A methionine sat near the middle of the site, on a helix crowded with glutamates and aspartates, next to a small patch of other hydrophobic side chains. The target was an Hpt domain-containing protein from Rhodobacterales, and the binder was an antibody Fv, numbered sequentially along each chain. All structures and outcomes here are model predictions, untested by experiment.

Target sequence: MIDWNRIRELRDEIGAEDFAEVAEMFVSEVDSSIDALRGGPDMGTLAEDLHFLKGSALNLGFAELSNQCQQGETAARGGHPETVDVQSIVAVYDASRQEFLNSALVKGAA

Starting design: VH: EVQLVESGGGLVQPGGSLRLSCAASGFAIYYHDIHWVRQSPGKGLEWVARILASKGRIRYADSVKGRFTISADTSKNTAYLQMNSLRAEDTAIYYCSRFVFFLLSAYNYWGQGTLVTVSS VL: DIQMTQSPILLSASVGDRVTITCRASQDISRYLAWYQQRTNGSPRLLIYSYDKLQSGVPSRFSGSRSGTDFTLTISSLQPEDEADYYCQQQLGRLVTFGAGTKVEIK

Predicted structure:
């Protein structure tokens, strides 16, 4: 679900004092993309939308989200955007988000 | 298409006030870190303030704390910079920009800027 | 506070030249450095993020590299439209700082 080694690496790079604030900024950026998908994906831009989400997920260590975004991006670029399981992508993010924000790495750093 | 449009600059005397606006389109400012960055003659770029409306998070540069107030009206998709007790050193072009931390760690969209001149 | 020391202040070069601009951070900033171009009367434009990632729409003649706290922007073959000011920018944590800028002129 989450690559915790990647998240610890980010926390070490940023510093414990600042990490909670940075995590909030990142989650808000991803929330924007996910809320747009929740409201109905645009089939004409879906491949690009998933490409962005994949990159964001990789940077934060949201490994399962990144994998599902990659699968969806491949399907959309192959001419099959309607086969993308957007509900699963949103559900994986919601679960990863909850786990991330409730972690000691985020809650303890504020 | 993402756009940011600044307005509200002008000529003002020291000690005066101005309110800058940053009207956004193509994205919802609620989710994004919006910064004000200024550029003065003979100086480079200087970060001034930022707001993340979704979390209620606001930060200021030390040079403007207590004098400037950043805010957002998400129903108008517009950020504001209220500048009080203006000084000559606040003379600059003021840009608003969208900051993206994890993917870019950078300002990926900038407005055209609005000039603020503080002079007697 | 992280200081960004940018050099040179002024660079004069011919079309086709390879040019380099350097930015040195006063402490470790990891990969969190970006480069901007600002043409006369224009707004800043993102060129490079995460020290070596090319922003969409930016020509491939632009590249970035890092050695420790020293960061370099390279233009492999200078074009007339590359005449501009160039700025580095860091954000590690809560504070944003910029380099003082490098003016690139075509001679």
């Amino acid at each position: 679900m989450i690559d915790w080694n990647r998240i610890r690496e980010l926390r070490d790079e940023i510093g414990a004092e600042d990490f909670a604030e940075v995590a909030e900024m990142f989650v808000s950026e991803v929330d924007s993309s996910i809320d747009a998908l929740r409201g109905g994906p645009d089939m004409g831009t879906l491949a690009e939308d998933l490409h962005f989400l994949k990159g964001s997920a990789l940077n934060l260590g949201f490994a399962e989200l990144s994998n599902q975004c990659q699968q969806g991006e491949t399907a959309a670029r192959g001419g099959h955007p309607e086969t993308v399981d957007v509900q699963s992508i949103v559900a994986v993010y919601d679960a990863s988000r909850q786990e991330f924000l409730n972690s000691a790495l985020v809650k303890g750093a504020a | 298409e993402v756009q940011l449009v600044e307005s509200g600059g002008g000529l003002v005397q020291p000690g005066g006030s101005l309110r800058l606006s940053c009207a956004a389109s193509g994205f919802a400012i609620y989710y994004h870190d919006i910064h004000w960055v200024r550029q003065s003659p003979g100086k480079g770029l200087e970060w001034v303030a930022r707001i993340l409306a979704s979390k209620g998070r606001i930060r200021y540069a030390d040079s403007v704390k207590g004098r400037f107030t950043i805010s957002a009206d998400t129903s108008k998709n517009t950020a504001y910079l209220q500048m009080n007790s203006l000084r000559a050193e606040d003379t600059a072009i003021y840009y608003c920009s969208r900051f993206v931390f994890f993917l870019l760690s950078a300002y990926n969209y900038w407005g055209q800027g609005t000039l603020v001149t503080v002079s007697s | 506070d992280i200081q960004m020391t940018q050099s040179p202040i002024l660079l004069s070069a011919s079309v086709g030249d390879r040019v380099t601009i350097t930015c040195r951070a006063s402490q470790d900033i990891s990969r969190y450095l970006a480069w901007y171009q600002q043409r006369t009367n224009g707004s800043p434009r993102l060129l490079i993020y995460s020290y070596d990632k090319l922003q969409s729409g930016v020509p491939s003649r632009f590249s970035g590299s890092r050695s420790g706290t020293d960061f370099t922007l390279t233009i492999s073959s200078l074009q007339p439209e590359d005449e501009a000011d160039y700025y580095c920018q860091q954000q590690l944590g809560r504070l944003v700082t910029f380099g003082a800028g490098t003016k690139v002129e075509i001679k």

At the start, heavy Phe101 and Phe102 in CDR-H3 covered the hydrophobic patch, which included target Ile14, Val22, Met25 and Phe26. Heavy Arg50, Arg57 and Arg59 and light Arg94 formed salt bridges with the acidic stretch of Asp18, Glu21 and Glu24. Heavy Tyr31 lay along the helix from Ser28 to Asp35, while light Ser30 and Tyr32 hydrogen-bonded to Glu13. Each variant was built on the running best and compared with it.

Light p.Leu92Val, in CDR-L3, lowered predicted affinity. The leucine had grazed target Glu13 and Ile14, and the shorter valine reached only Glu13. Heavy Phe101 also lost its backbone hydrogen bond to target Glu29, which paired with heavy His32 and Arg98 instead. That rearrangement may have mattered more than the trimmed side chain.

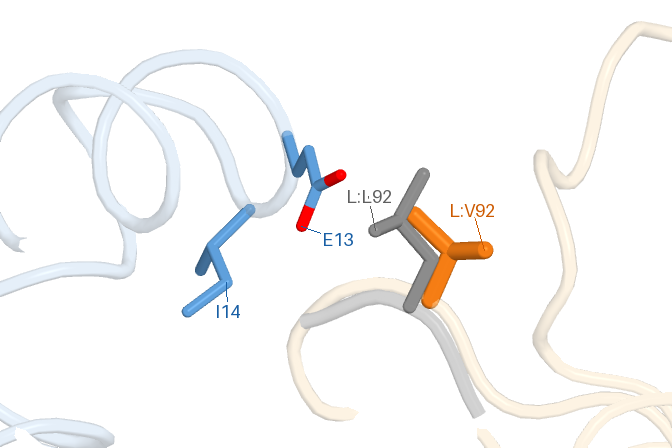
Light p.Leu92Val beside target Glu13 and Ile14, with the old side chain gray, the new one orange and target residues blue. These views use one predicted model apiece and draw its polar contacts as dashes; the text goes by what most predictions agree on, which may be fewer bonds.

With heavy p.Ser54Val and light p.Arg31Asp, predicted affinity was far lower, and the complex could not be modelled reliably. Valine lacks the hydroxyl that heavy Ser54, in CDR-H2, had offered target Ser28. Light Arg31 had no stable contact, but reversing its charge could have been unwelcome near so acidic a surface. Either might have been responsible.

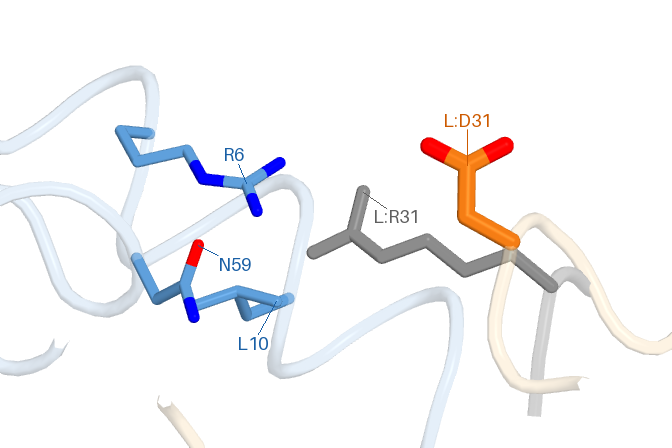
Light p.Arg31Asp with target Arg6, Leu10 and Asn59.

Heavy p.Phe101Tyr and p.Phe102Leu together raised predicted affinity and became the running best. Tyr101 kept the backbone hydrogen bond to target Glu29 and rested on Met25 and Phe26. Where Phe102 had reached toward Leu10, Ile14 and Val22, the leucine settled against Ser56, Asn59 and Leu60, still touching Phe26. Its backbone now bonded to Glu29 as well as Asn59. The pair seemed to seat the loop better, though their contributions could not be separated.

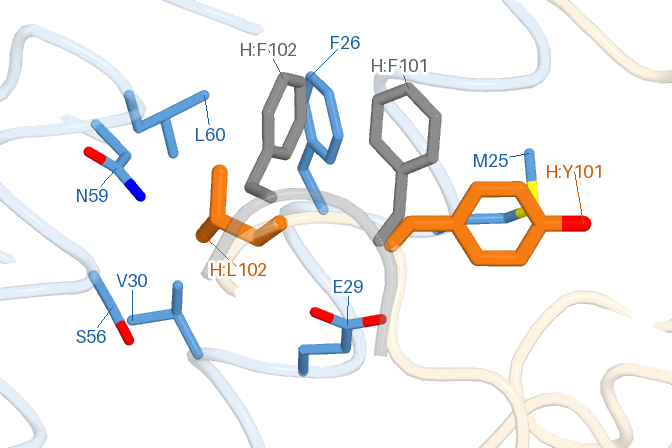
Heavy p.Phe101Tyr and p.Phe102Leu among target Met25, Phe26, Glu29, Val30, Ser56, Asn59 and Leu60.

Predicted affinity fell with heavy p.Ser54Arg. The arginine gained a salt bridge to target Asp31, but gave up the hydrogen bond to Ser28 and brought its positive charge close to target Arg97. Here the new ion pair apparently did not cover those costs.

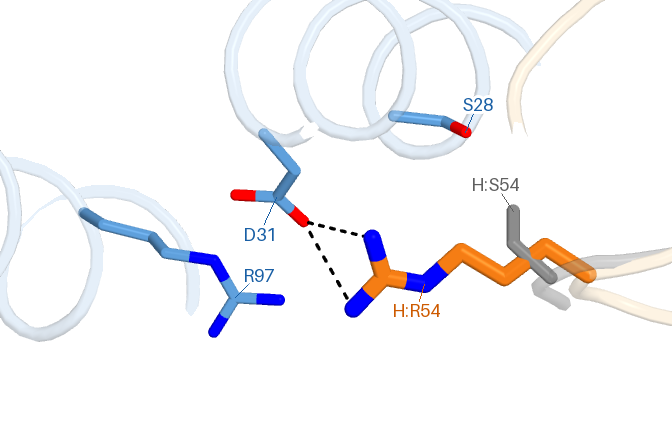
Heavy p.Ser54Arg with target Ser28, Asp31 and Arg97.

Heavy p.His32Gln, in CDR-H1, also gave lower predicted affinity. Histidine and glutamine both only brushed target Ser32, so the contacts offered no explanation.

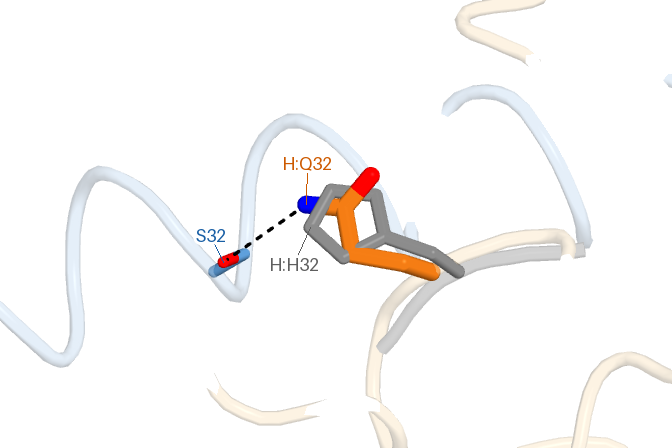
Heavy p.His32Gln next to target Ser32.

Combining heavy p.Asp33Met with heavy p.Leu102Asn lowered predicted affinity. Met33 made fuller contact with target Met25 than the aspartate had. Asn102 kept the backbone bonds to Glu29 and Asn59 and added a hydrogen bond to Ser56, but it left Phe26 and Leu60 for Phe52. Losing a nonpolar side chain on that hydrophobic surface plausibly outweighed the gains.

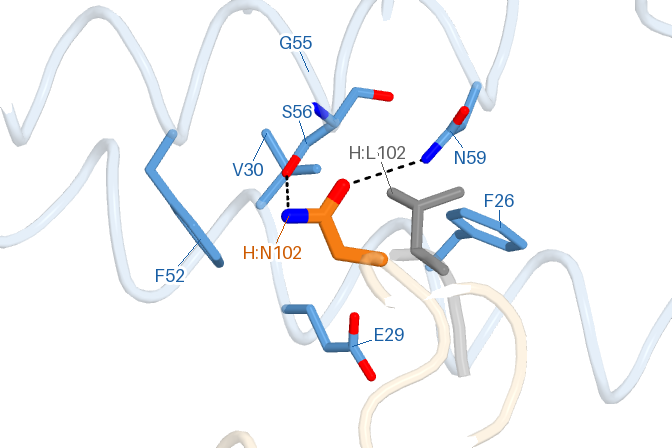
Heavy p.Leu102Asn among target Phe26, Glu29, Val30, Phe52, Gly55, Ser56 and Asn59.

The variant carrying heavy p.Tyr30Phe and light p.Gly93Ser had lower predicted affinity too. Heavy residue 30 skimmed target Ser28 with or without its hydroxyl. Light Gly93 had lain lightly against Ile14, Asp18 and Val22, whereas serine touched only Asp18. Glycine may have let CDR-L3 approach more closely, but such faint contacts were thin evidence.

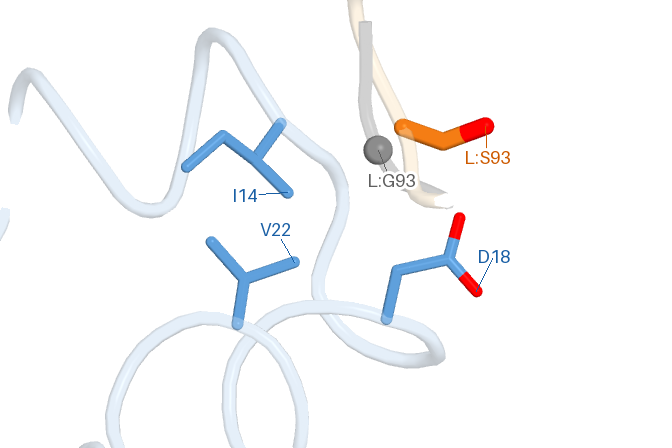
Light p.Gly93Ser near target Ile14, Asp18 and Val22.

Heavy p.Tyr101Asn with light p.Arg94Tyr sent predicted affinity far lower and left no trustworthy binding arrangement. The first substitution removed the ring covering target Met25 and Phe26, and the second removed the charge paired with Asp18. Hydrophobic burial and electrostatic attraction probably both suffered.

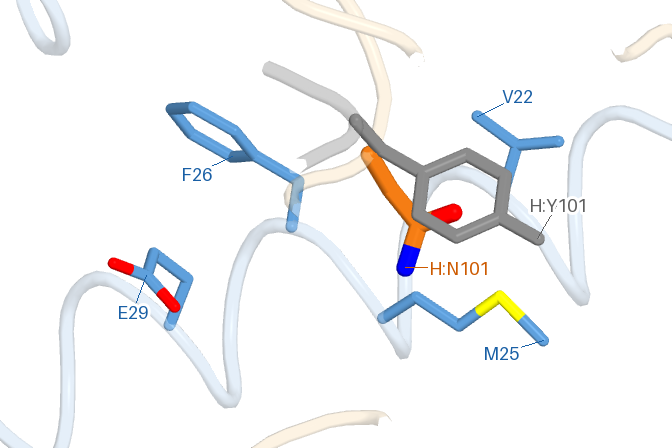
Heavy p.Tyr101Asn with target Val22, Met25, Phe26 and Glu29.

Predicted affinity was also far lower for heavy p.Leu52Val plus heavy p.Tyr101Gly, again with an uncertain placement. Leu52 and Tyr101 had both leaned on target Met25, from CDR-H2 and CDR-H3 respectively. Shortening one and removing the other's side chain likely left the methionine poorly covered.

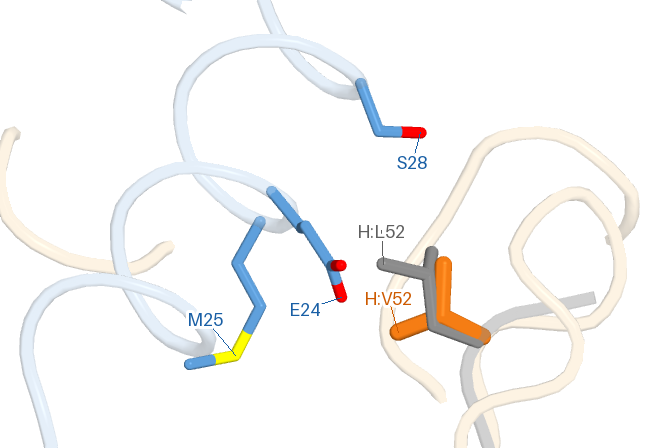
Heavy p.Leu52Val, laid onto the earlier design's pose, with target Glu24, Met25 and Ser28.

Heavy p.Asp33Ala and light p.Ser30Ile gave higher predicted affinity, and both were carried forward in the running best. Asp33 had only grazed target Met25, and alanine made no lasting contact, so the benefit there may have been one less negative charge facing an acidic target. In CDR-L1, Ile30 replaced a hydrogen bond to Glu13 with nonpolar contact, which the carbon stem of a glutamate can supply. Elsewhere, heavy Leu102 gained contact with Glu29, while heavy Leu103 lost target Phe52. Neither substitution was tried alone.

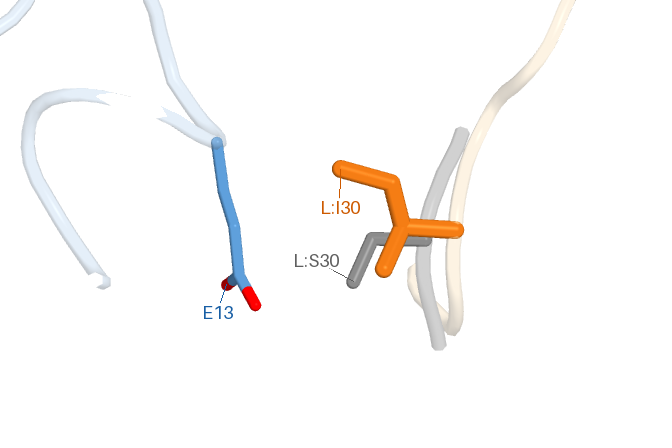
Light p.Ser30Ile against target Glu13.

Heavy p.Tyr31Asp together with heavy p.Leu102Phe made predicted affinity far lower, with no dependable model of the complex. Tyr31 had lain over target Asp31, Ser32 and Asp35 and hydrogen-bonded to Asp35, so an aspartate there would probably have been repelled. Phenylalanine at 102 had been accommodated in the starting design, which made the new charge the likelier culprit, although the larger ring might have fitted poorly beside heavy Tyr101.

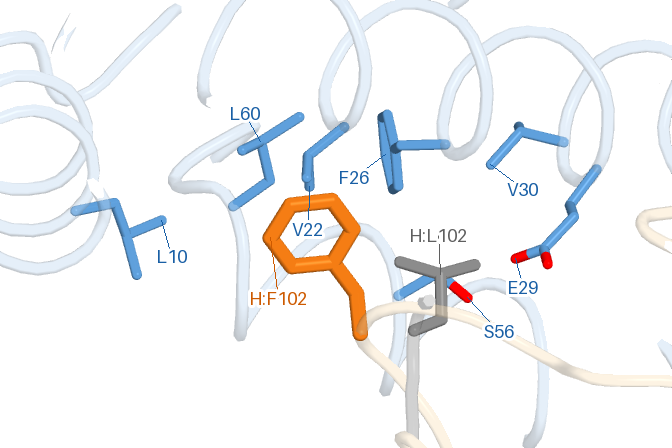
Heavy p.Leu102Phe among target Leu10, Val22, Phe26, Glu29, Val30, Ser56 and Leu60.

For heavy p.Tyr31His with heavy p.Tyr101Phe, predicted affinity dropped sharply. His31 still hydrogen-bonded to target Ser28 and Asp35, but its smaller ring no longer rested on Asp35. Phe101 kept the tyrosine's contacts with Val22, Met25, Phe26 and Glu29, while heavy Arg57 slipped away from Met25. These modest changes did not readily account for so large a fall.

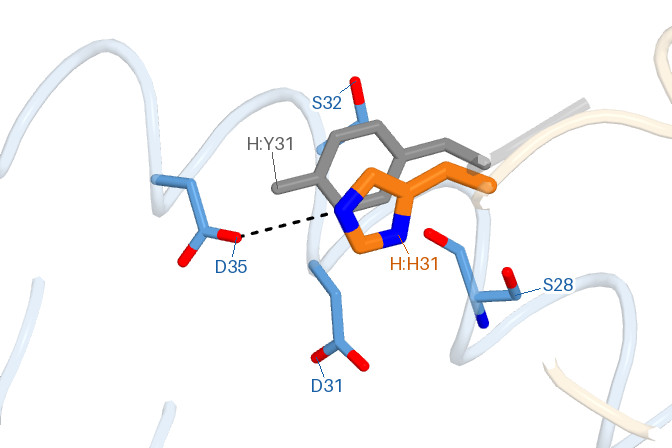
Heavy p.Tyr31His with target Ser28, Asp31, Ser32 and Asp35.

Pairing heavy p.Tyr101Leu with light p.Ile30Glu likewise left predicted affinity far lower. Leucine touched the same target residues as tyrosine, though without a broad, flat ring. Light Glu30 put a negative charge beside target Glu13, and light Tyr32 stopped resting on that glutamate. Heavy Phe99 gained contact with Met25 as heavy Arg57 lost it. Repulsion was a plausible cause, but the missing ring could have contributed.

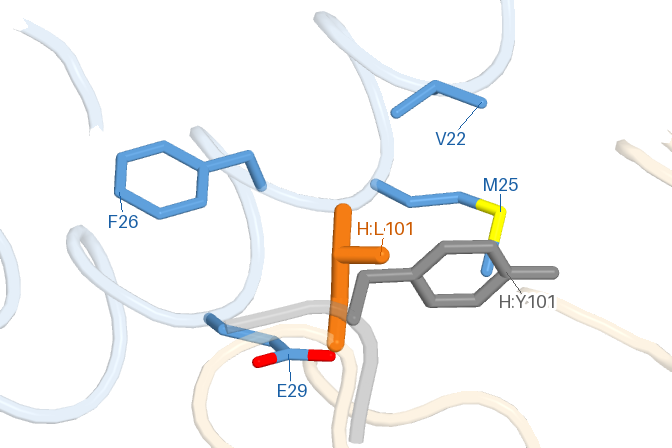
Heavy p.Tyr101Leu over target Val22, Met25, Phe26 and Glu29.

Heavy p.Tyr31His, this time with light p.Ile30Leu, produced much lower predicted affinity. Light Leu30 lay against target Glu13 as isoleucine had, while His31 again kept hydrogen bonds but lost the close fit against Asp35. Heavy His32 also lost a hydrogen bond to target Ser32. A large drop in both His31 variants suggested that the tyrosine's size mattered, though neither isolated it.

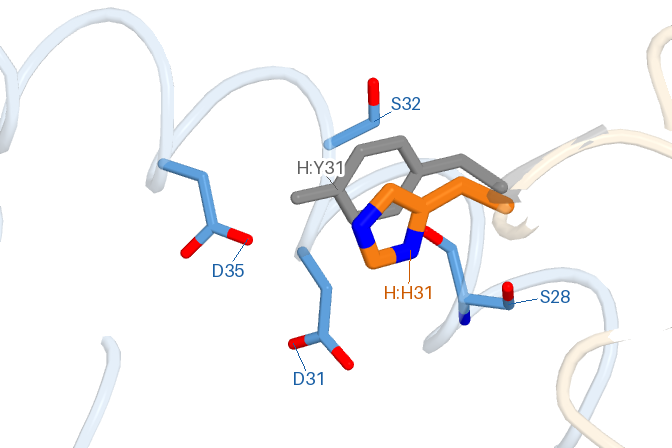
Heavy p.Tyr31His alongside target Ser28, Asp31, Ser32 and Asp35.

Heavy p.Leu52Ile and light p.Ile30Asn left predicted affinity essentially unchanged, and were not kept. Ile52 stayed on target Met25 while exchanging Ser28 for Glu21, and light Asn30 still lay against Glu13. Heavy Tyr101 gained a hydrogen bond to Glu21, but heavy Ser54 lost its bond to Ser28 and heavy Lys55 drew away from Glu24. Gains and losses appeared to cancel.

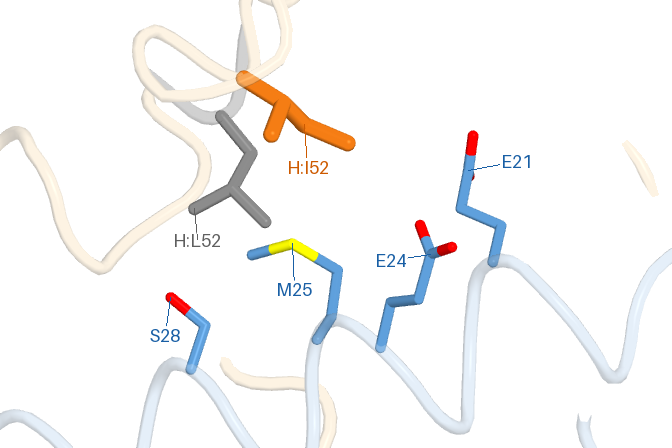
Heavy p.Leu52Ile with target Glu21, Glu24, Met25 and Ser28.

Heavy p.Ser54Arg, now on a design carrying heavy Ala33 and light Ile30, raised predicted affinity and became the running best. As before, the arginine formed a salt bridge with target Asp31 and sat near Arg97, but this time it also kept a hydrogen bond to Ser28. Neighbouring heavy Lys55 moved away from Arg97 and formed a salt bridge with Glu24. The same substitution had thus gone both ways, perhaps because only this background let CDR-H2 reach Asp31 without sacrificing Ser28.

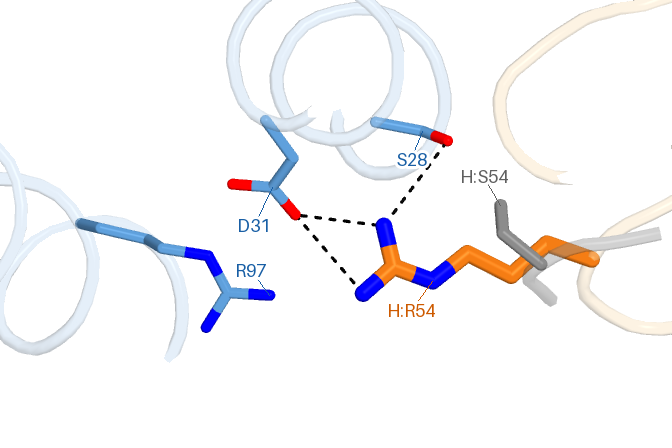
Heavy p.Ser54Arg beside target Ser28, Asp31 and Arg97.

That variant was the best overall, with a confidently modelled interface and far higher predicted affinity than the start. It carried heavy p.Asp33Ala, p.Ser54Arg, p.Phe101Tyr and p.Phe102Leu, plus light p.Ser30Ile.

Final design: VH: EVQLVESGGGLVQPGGSLRLSCAASGFAIYYHAIHWVRQSPGKGLEWVARILARKGRIRYADSVKGRFTISADTSKNTAYLQMNSLRAEDTAIYYCSRFVYLLLSAYNYWGQGTLVTVSS VL: DIQMTQSPILLSASVGDRVTITCRASQDIIRYLAWYQQRTNGSPRLLIYSYDKLQSGVPSRFSGSRSGTDFTLTISSLQPEDEADYYCQQQLGRLVTFGAGTKVEIK

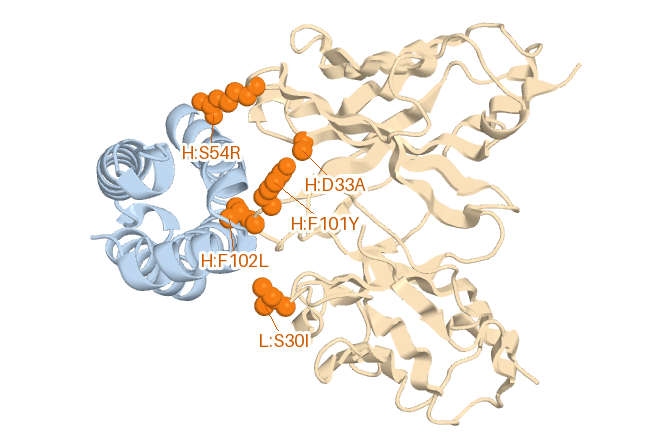
The whole final complex, with the target pale blue, the binder pale orange and side chains that differ from the start as orange spheres.

Taken together, the predictions favored a hydrophobic centre with positive charge around it. Heavy 101 suited tyrosine over target Val22, Met25 and Phe26, and heavy 102 suited leucine against Phe26, with the loop's backbone bonded to Glu29 and Asn59. Heavy 52 accommodated leucine or isoleucine on Met25, and heavy 31 did best as tyrosine along Asp31, Ser32 and Asp35. Heavy Arg50, Lys55, Arg57 and Arg59 and light Arg94 answered the acidic stretch from Asp18 to Glu24. Arginine at heavy 54 was favored only where it held both Ser28 and Asp31. Near Glu13, the preferred design had light Tyr32 and an uncharged light 30.

The changes to avoid, judging mostly from paired substitutions, were new acidic side chains facing the target's carboxylates, small or polar residues at heavy 101 and 102, and the loss of heavy Tyr31.